The starting design is a nanobody that rests its three CDR loops and part of its framework against the pilus assembly protein PilZ from Chromatiales.

Starting design: QVQLVESGGGMVQPGGSLRLSCAASGFTFREAVMSWVRRAPGKGPEWVSTIMPNNGNTNYADSVKGRFTISRDNAKNTLYLQMNSLKPEDTALYYCAAYDPSFGSRHWGQGTQVTVSS

Target: MAAGGGLGGGMIHHNIPDKDTLYKSYMPFVKNGGLFIPGHTHIPMGKEIFLTLTLMGSAERLAVASKVVWVTPQGAQSGKTAGIGVQFGRMDQGRTRKQIETYLAGALEKETPTYTM

Predicted complex (target, then binder):
Amino acid sequence: MAAGGGLGGGMIHHNIPDKDTLYKSYMPFVKNGGLFIPGHTHIPMGKEIFLTLTLMGSAERLAVASKVVWVTPQGAQSGKTAGIGVQFGRMDQGRTRKQIETYLAGALEKETPTYTM
Amino acid sequence: QVQLVESGGGMVQPGGSLRLSCAASGFTFREAVMSWVRRAPGKGPEWVSTIMPNNGNTNYADSVKGRFTISRDNAKNTLYLQMNSLKPEDTALYYCAAYDPSFGSRHWGQGTQVTVSS
Repeated sequence: MAAGGGLGGGMIHHNIPDKDTLYKSYMPFVKNGGLFIPGHTHIPMGKEIFLTLTLMGSAERLAVASKVVWVTPQGAQSGKTAGIGVQFGRMDQGRTRKQIETYLAGALEKETPTYTM
Repeated sequence: QVQLVESGGGMVQPGGSLRLSCAASGFTFREAVMSWVRRAPGKGPEWVSTIMPNNGNTNYADSVKGRFTISRDNAKNTLYLQMNSLKPEDTALYYCAAYDPSFGSRHWGQGTQVTVSS
């Protein structure tokens, strides 16, 4: 990772191997959508990065300019994964968010209490 | 274990105000990303606002920016949503949500109904 030099946080290539990992990594509560990526914890809050995302079993590659909006440092609480959360950029026009939500096939809606209440 | 209990909903005329509260327990509240999400009749969930832990940075959906204010009180483990200048399209069941991306965990309350009609 070329953090701290030249182009800021640089380019991040990230592969999500299964739907459960995608579900846990997806940040629906971030404007335009977001994604938690393990590692890269030295990239500071607010830094822009370019994300290339591969989802399991798909030939599609998603490319989206993003901004770091969350950092979990090394040595955090037991059970926490060190990493960064990135917010998808406005220029993506919701394409990455929509693709992820389609892949999750309504799993996010099943979490709302209207199904369990 | 994790509990999120919303309150403060009700009926209000257009232009009115409401303040929603969400009492949280069973997790480290001050370290969680807290959000409000709403579900209008016949629609899927719509993100409304998020407040980040630590520095309290906030974000809002364009449809509510300038009218709604999210806040949190870490001493009371309580999340708030001040809703001003309410419109009929704000009618929805409002859910409190807690998310910690480092655990990959999400939790929801049962919601509190907000109805805006003349």

Several binder side chains surround target Phe29, all three loops meet target Trp70, and CDR3 also reaches the target's Lys80 loop. Numbering is sequential along each chain, and mutations are always in the binder. Every structure and effect on binding here comes from computation, with nothing measured. Each mutant is built on, and compared with, the best design so far, the incumbent.

Q: Asn59 grazes target Lys31, while Arg106 hydrogen-bonds to the backbone of target Tyr23 and Tyr26. What follows from Asn59 to Val with Arg106 to Phe?

A: A large predicted loss, with no reliable pose. Phenylalanine cannot supply arginine's side-chain hydrogen bonds, which may explain it.

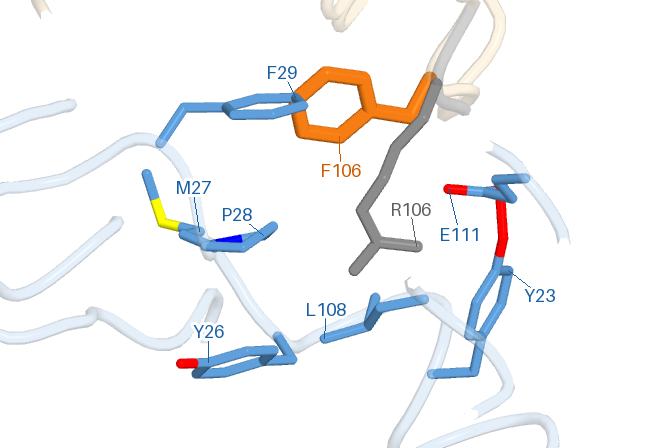
Arg106 to Phe, overlaid on the earlier pose near target Tyr23 and Tyr26, with the old side chain gray, the new orange and the target blue. In every panel, a dashed line is a polar contact in that particular model; only those that persist from model to model count as bonds in the text.

Q: Glu31 forms a salt bridge with target Lys80, and Pro101 nestles against target Met27, Phe36 and Trp70. What about Glu31 to Leu, Pro101 to Met and Arg106 to Glu?

A: This mutant badly underperforms in silico and cannot be placed confidently. A negative charge near target Glu111 is one plausible cause.

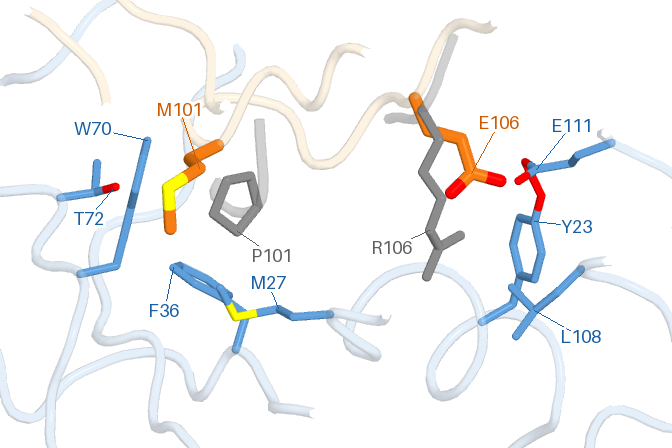
Arg106 to Glu and Pro101 to Met, overlaid on the earlier pose near target Trp70 and Glu111.

Q: Val33 in CDR1 and Met52 in CDR2 both touch target Trp70. How do Val33 to Phe, Met52 to Phe and Asn59 to Glu fare?

A: They bring a predicted gain, making a new incumbent. Phe33 contacts target Met27, Val30 and Trp70, and Phe52 meets target Val30 and Val69. Glu59 hydrogen-bonds to the target's Gln87 and Lys31 backbone. Wider hydrophobic coverage and these bonds probably outweigh a hydrogen bond lost by binder Trp47.

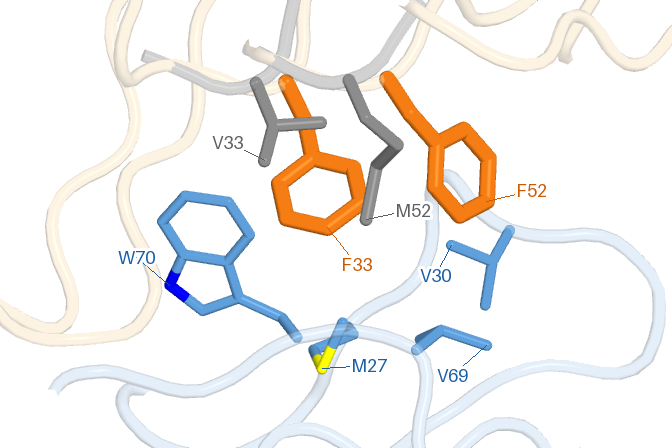
Val33 to Phe and Met52 to Phe beside target Met27, Val30, Val69 and Trp70.

Q: Ser102 lies against target Thr72 and Lys80, pairing backbones with target Thr81. What happens with Ser102 to Thr and Arg106 to Ala?

A: The predicted loss is large, and no dependable pose emerges. Alanine removes arginine's hydrogen bonds, and threonine's methyl may crowd the backbone pairing.

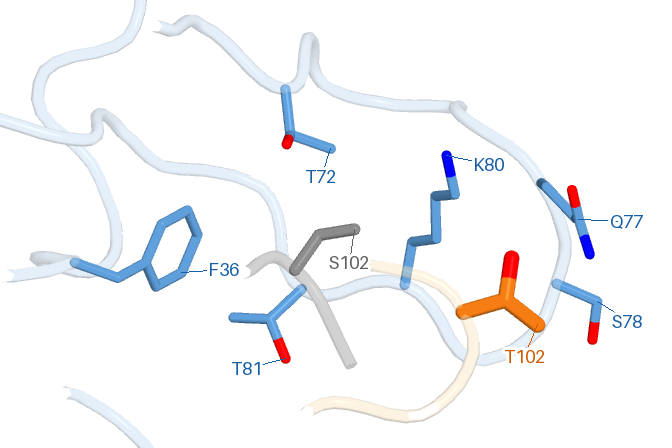
Ser102 to Thr, overlaid on the earlier pose near target Thr72 and Thr81.

Q: In CDR3, Phe103 leans on target Gly79 and Lys80, and Gly104 just brushes target Lys24. What do Phe103 to Leu and Gly104 to Phe do?

A: The mutant outperforms in silico and becomes the incumbent. Leu103 keeps the same partners, while Phe104 reaches target Lys24, Phe36 and Thr81, probably filling space that glycine leaves empty.

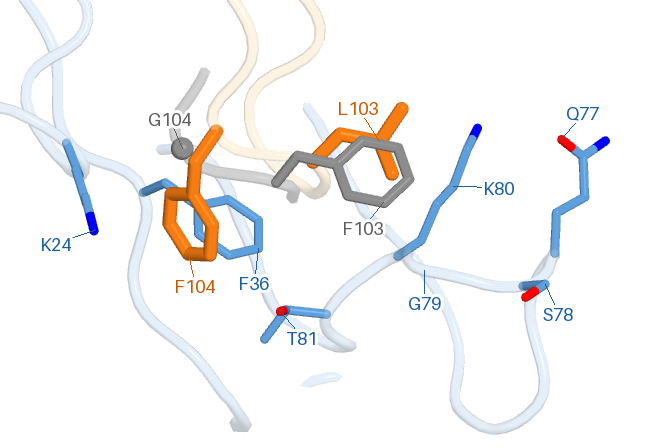
Phe103 to Leu and Gly104 to Phe beside target Lys24, Phe36 and Lys80.

Q: The binder's own Phe29 and Ala32, in CDR1, make no lasting target contact. What comes of Phe29 to Val and Ala32 to Tyr?

A: A predicted gain, so both carry forward. Neither new residue steadily touches the target, so direct contacts do not explain it. A subtle repositioning may: binder Phe33, Val37 and Tyr60 pick up contacts with target Met27, Phe29 and Lys31 respectively, though others lapse.

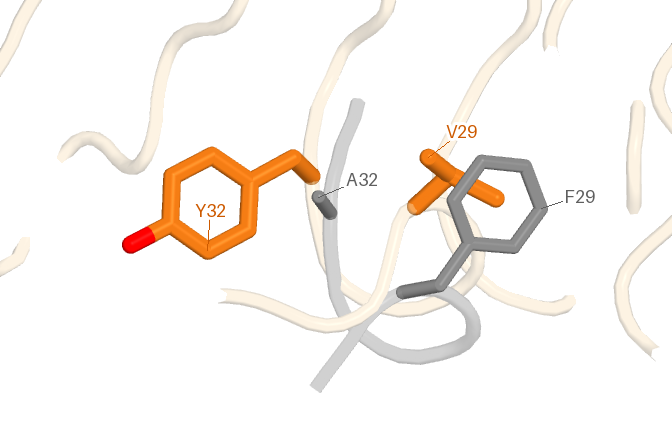
Phe29 to Val and Ala32 to Tyr, with no target residue near enough to draw.

Q: Phe33 spans target Met27, Val30 and Trp70, and Phe104 spans target Lys24, Phe36 and Thr81. What about Phe33 to Val with Phe104 to Ile?

A: The pair underperforms heavily in silico. Val33 retains only target Trp70, and Ile104 only target Lys24. These shorter, branched side chains seem unable to cover the same surface.

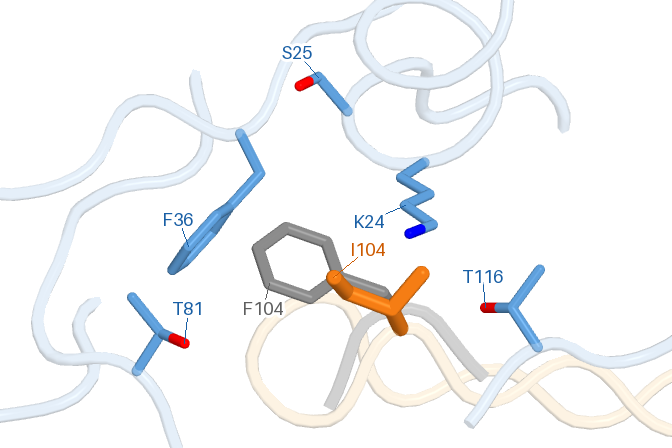
Phe104 to Ile near target Lys24, Phe36 and Thr81.

Q: In CDR2, Phe52 covers target Val30 and Val69, and Glu59 bonds to target Lys31 and Gln87. How do Phe52 to Asn and Glu59 to Asn compare?

A: They give a large predicted loss. Asn52 hydrogen-bonds to the backbone of target Val69, while Asn59 touches target Lys31 without either of glutamate's bonds. The new bond apparently cannot repay the lost packing and polar contacts.

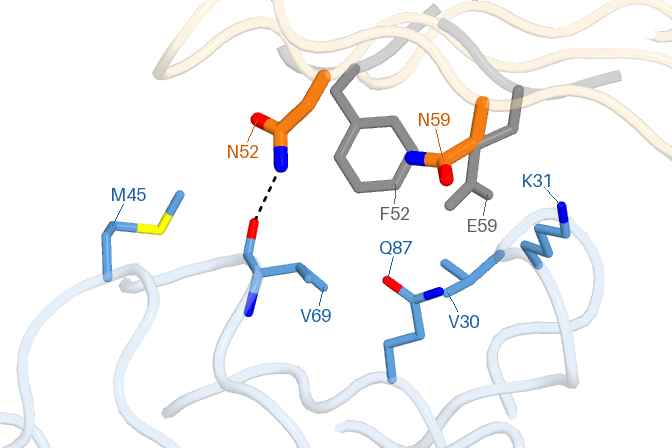
Phe52 to Asn and Glu59 to Asn near target Val30, Lys31, Val69 and Gln87.

Q: Unlike Phe33 and Glu59, Asn57 has no steady target partner. What results from Phe33 to Val, Asn57 to Thr and Glu59 to Asn?

A: A steep predicted loss results. Val33 holds only target Trp70, while Thr57 and Asn59 merely skim target Met45 and Gln87 respectively. Thinner contact at 33 and 59 is the likely reason.

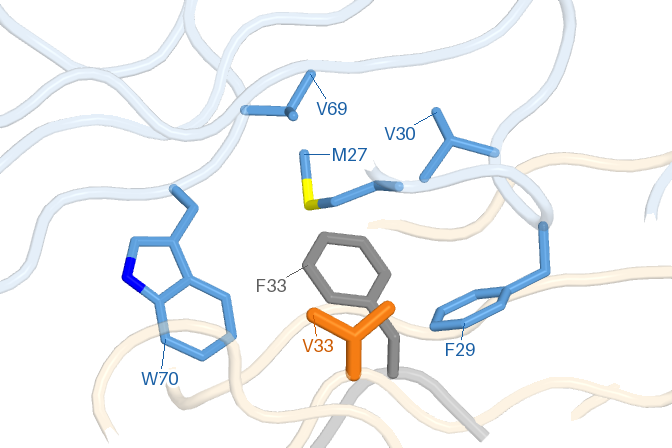
Phe33 to Val near target Met27, Val30 and Trp70.

Q: Take again the rings touching target Met27 and Phe36. What happens with Phe33 to Val and Phe104 to Leu?

A: In silico, it underperforms by a wide margin. Val33 keeps just target Trp70, and Leu104, like isoleucine, just target Lys24. Val33 recurs in three losing mutants, which casts suspicion on it without isolating its effect.

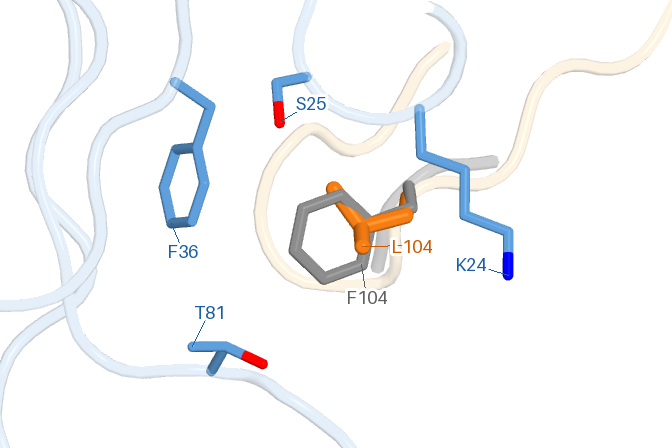
Phe104 to Leu near target Lys24, Phe36 and Thr81.

Q: Tyr99 hydrogen-bonds to the backbone of target Tyr26, Asp100 forms a salt bridge with target Lys80, and Ser102 bonds to target Thr72 and Thr81. What of Tyr99 to Leu, Asp100 to Val and Ser102 to Trp?

A: The predicted loss is severe, leaving no trustworthy pose. Several polar groups vanish together, and tryptophan may be too bulky for serine's place.

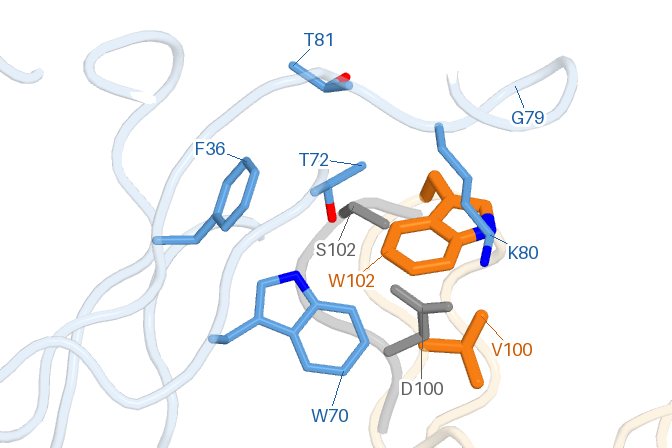
Ser102 to Trp and Asp100 to Val, overlaid on the earlier pose near target Thr72 and Lys80.

Q: Tyr99 and Pro101 both touch target Met27. How do Tyr99 to Asn and Pro101 to Trp fare?

A: They greatly underperform in silico, and the placement is uncertain. Asparagine may fall short of the target backbone, while replacing proline may loosen the shape of CDR3.

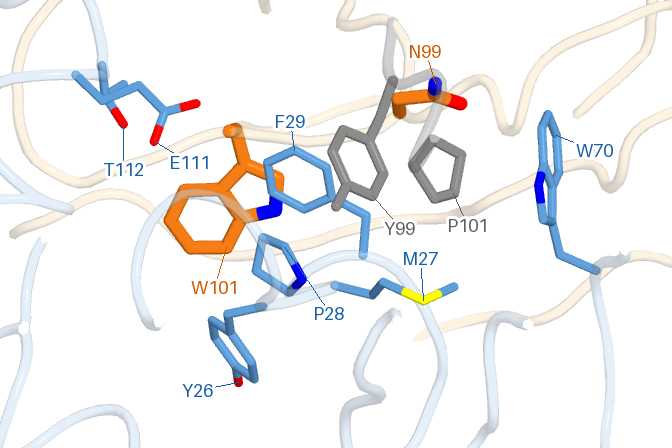
Pro101 to Trp and Tyr99 to Asn, overlaid on the earlier pose near target Tyr26, Met27 and Trp70.

Q: Ser35 touches target Phe29, while Pro53 and Pro101 both meet target Trp70. What follows from Ser35 to Trp, Pro53 to Val and Pro101 to Ile?

A: A large predicted loss. Those contacts persist, but Ile101 misses target Met27, and binder Phe33 and Phe52 both lose target Val30. The bulky tryptophan may be displacing its neighbours.

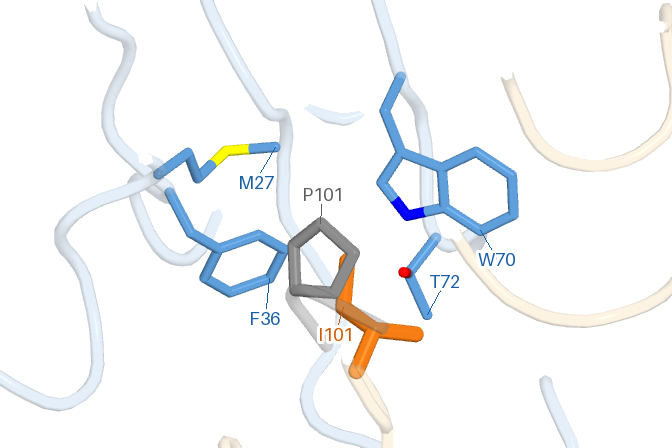
Pro101 to Ile near target Met27, Phe36 and Trp70.

Q: Arg106 now has a salt bridge to target Glu111 besides its backbone bonds, and Phe33 still covers target Met27, Val30 and Trp70. What about Phe33 to Ile with Arg106 to Tyr?

A: The mutant underperforms sharply in silico, without a convincing pose. Tyrosine's hydroxyl probably cannot replace arginine's charged, multiply bonding tip, though losing the ring at 33 may contribute.

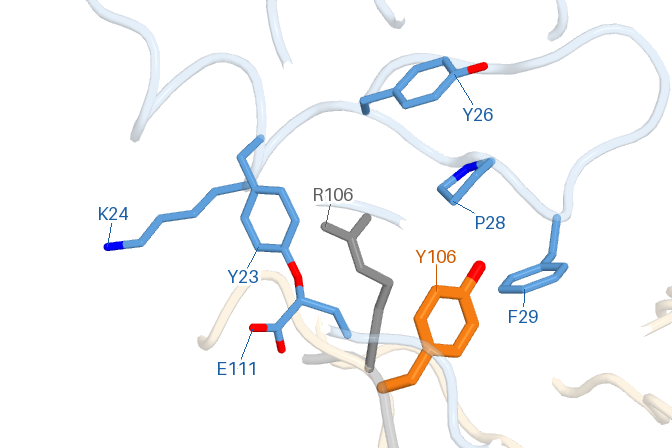
Arg106 to Tyr, overlaid on the earlier pose near target Tyr23, Tyr26 and Glu111.

Q: Glu59 and Tyr99 both bond to target backbone, and Pro101 meets target Met27, Phe36 and Trp70. What do Glu59 to Met, Tyr99 to Trp and Pro101 to Phe bring?

A: They bring a large predicted loss, and the binder shifts. Met59 finds target Val30 and Val69, while Trp99 and Phe101 both reach target Phe29. The hydrogen bonds from 59 and 99 disappear, and hydrophobic bulk seems a poor substitute.

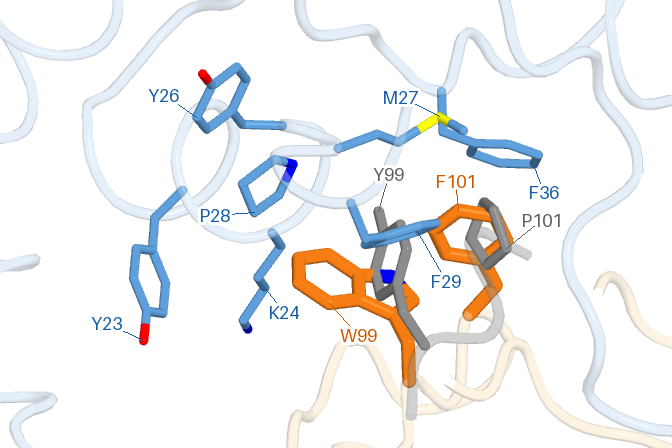
Pro101 to Phe and Tyr99 to Trp near target Met27, Pro28, Phe29 and Phe36.

Q: Leu103 rests on target Gly79 and Lys80, Phe104 on target Lys24, Phe36 and Thr81, and Ser105 has no stable partner. What comes of Leu103 to Tyr, Phe104 to Met and Ser105 to Asp?

A: The prediction is roughly a tie, so the incumbent stays. Tyr103 keeps leucine's partners, and Asp105 remains unengaged. Met104 touches target Lys24 and Phe36, suggesting that reach matters more here than a ring.

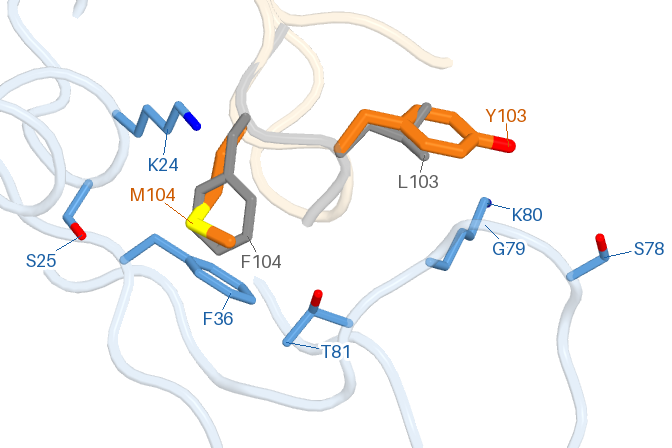
Phe104 to Met and Leu103 to Tyr near target Lys24, Phe36 and Lys80.

The best design overall is the sixth mutant, a large predicted gain over the start. It carries Phe29 to Val, Ala32 to Tyr, Val33 to Phe, Met52 to Phe, Asn59 to Glu, Phe103 to Leu and Gly104 to Phe.

Final design: QVQLVESGGGMVQPGGSLRLSCAASGFTVREYFMSWVRRAPGKGPEWVSTIFPNNGNTEYADSVKGRFTISRDNAKNTLYLQMNSLKPEDTALYYCAAYDPSLFSRHWGQGTQVTVSS

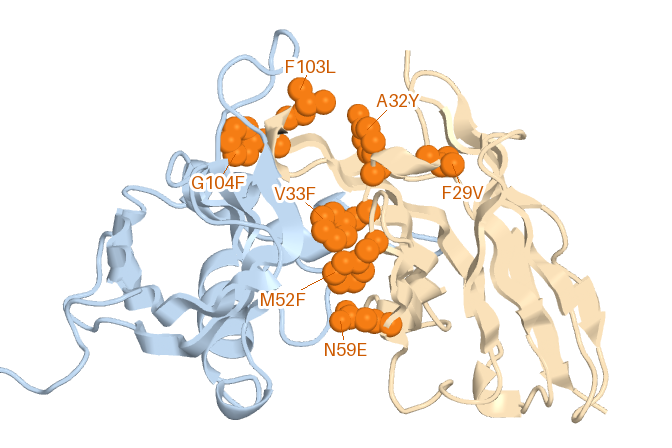
The final complex, with the target pale blue, the binder pale orange and the changed side chains as orange spheres.

The predictions favor aromatic rings at binder positions 33 and 52, over the target's Met27, Val30, Val69 and Trp70 patch, and a hydrophobic side chain at 104 long enough to reach target Phe36. They also favor hydrogen bonds from binder Glu59, Tyr99, Ser102 and Arg106, the salt bridge from Asp100, and a compact Pro101, with framework Val37, Trp47 and Trp108 around target Phe29. Binder position 103 appears to accept leucine or an aromatic.

Since the mutations come in groups, these preferences are inferences. They argue against replacing binder Arg106, shrinking Phe33, adding bulk at 35, 101 or 102, and trading hydrogen bonds to the target's backbone for hydrophobic contact.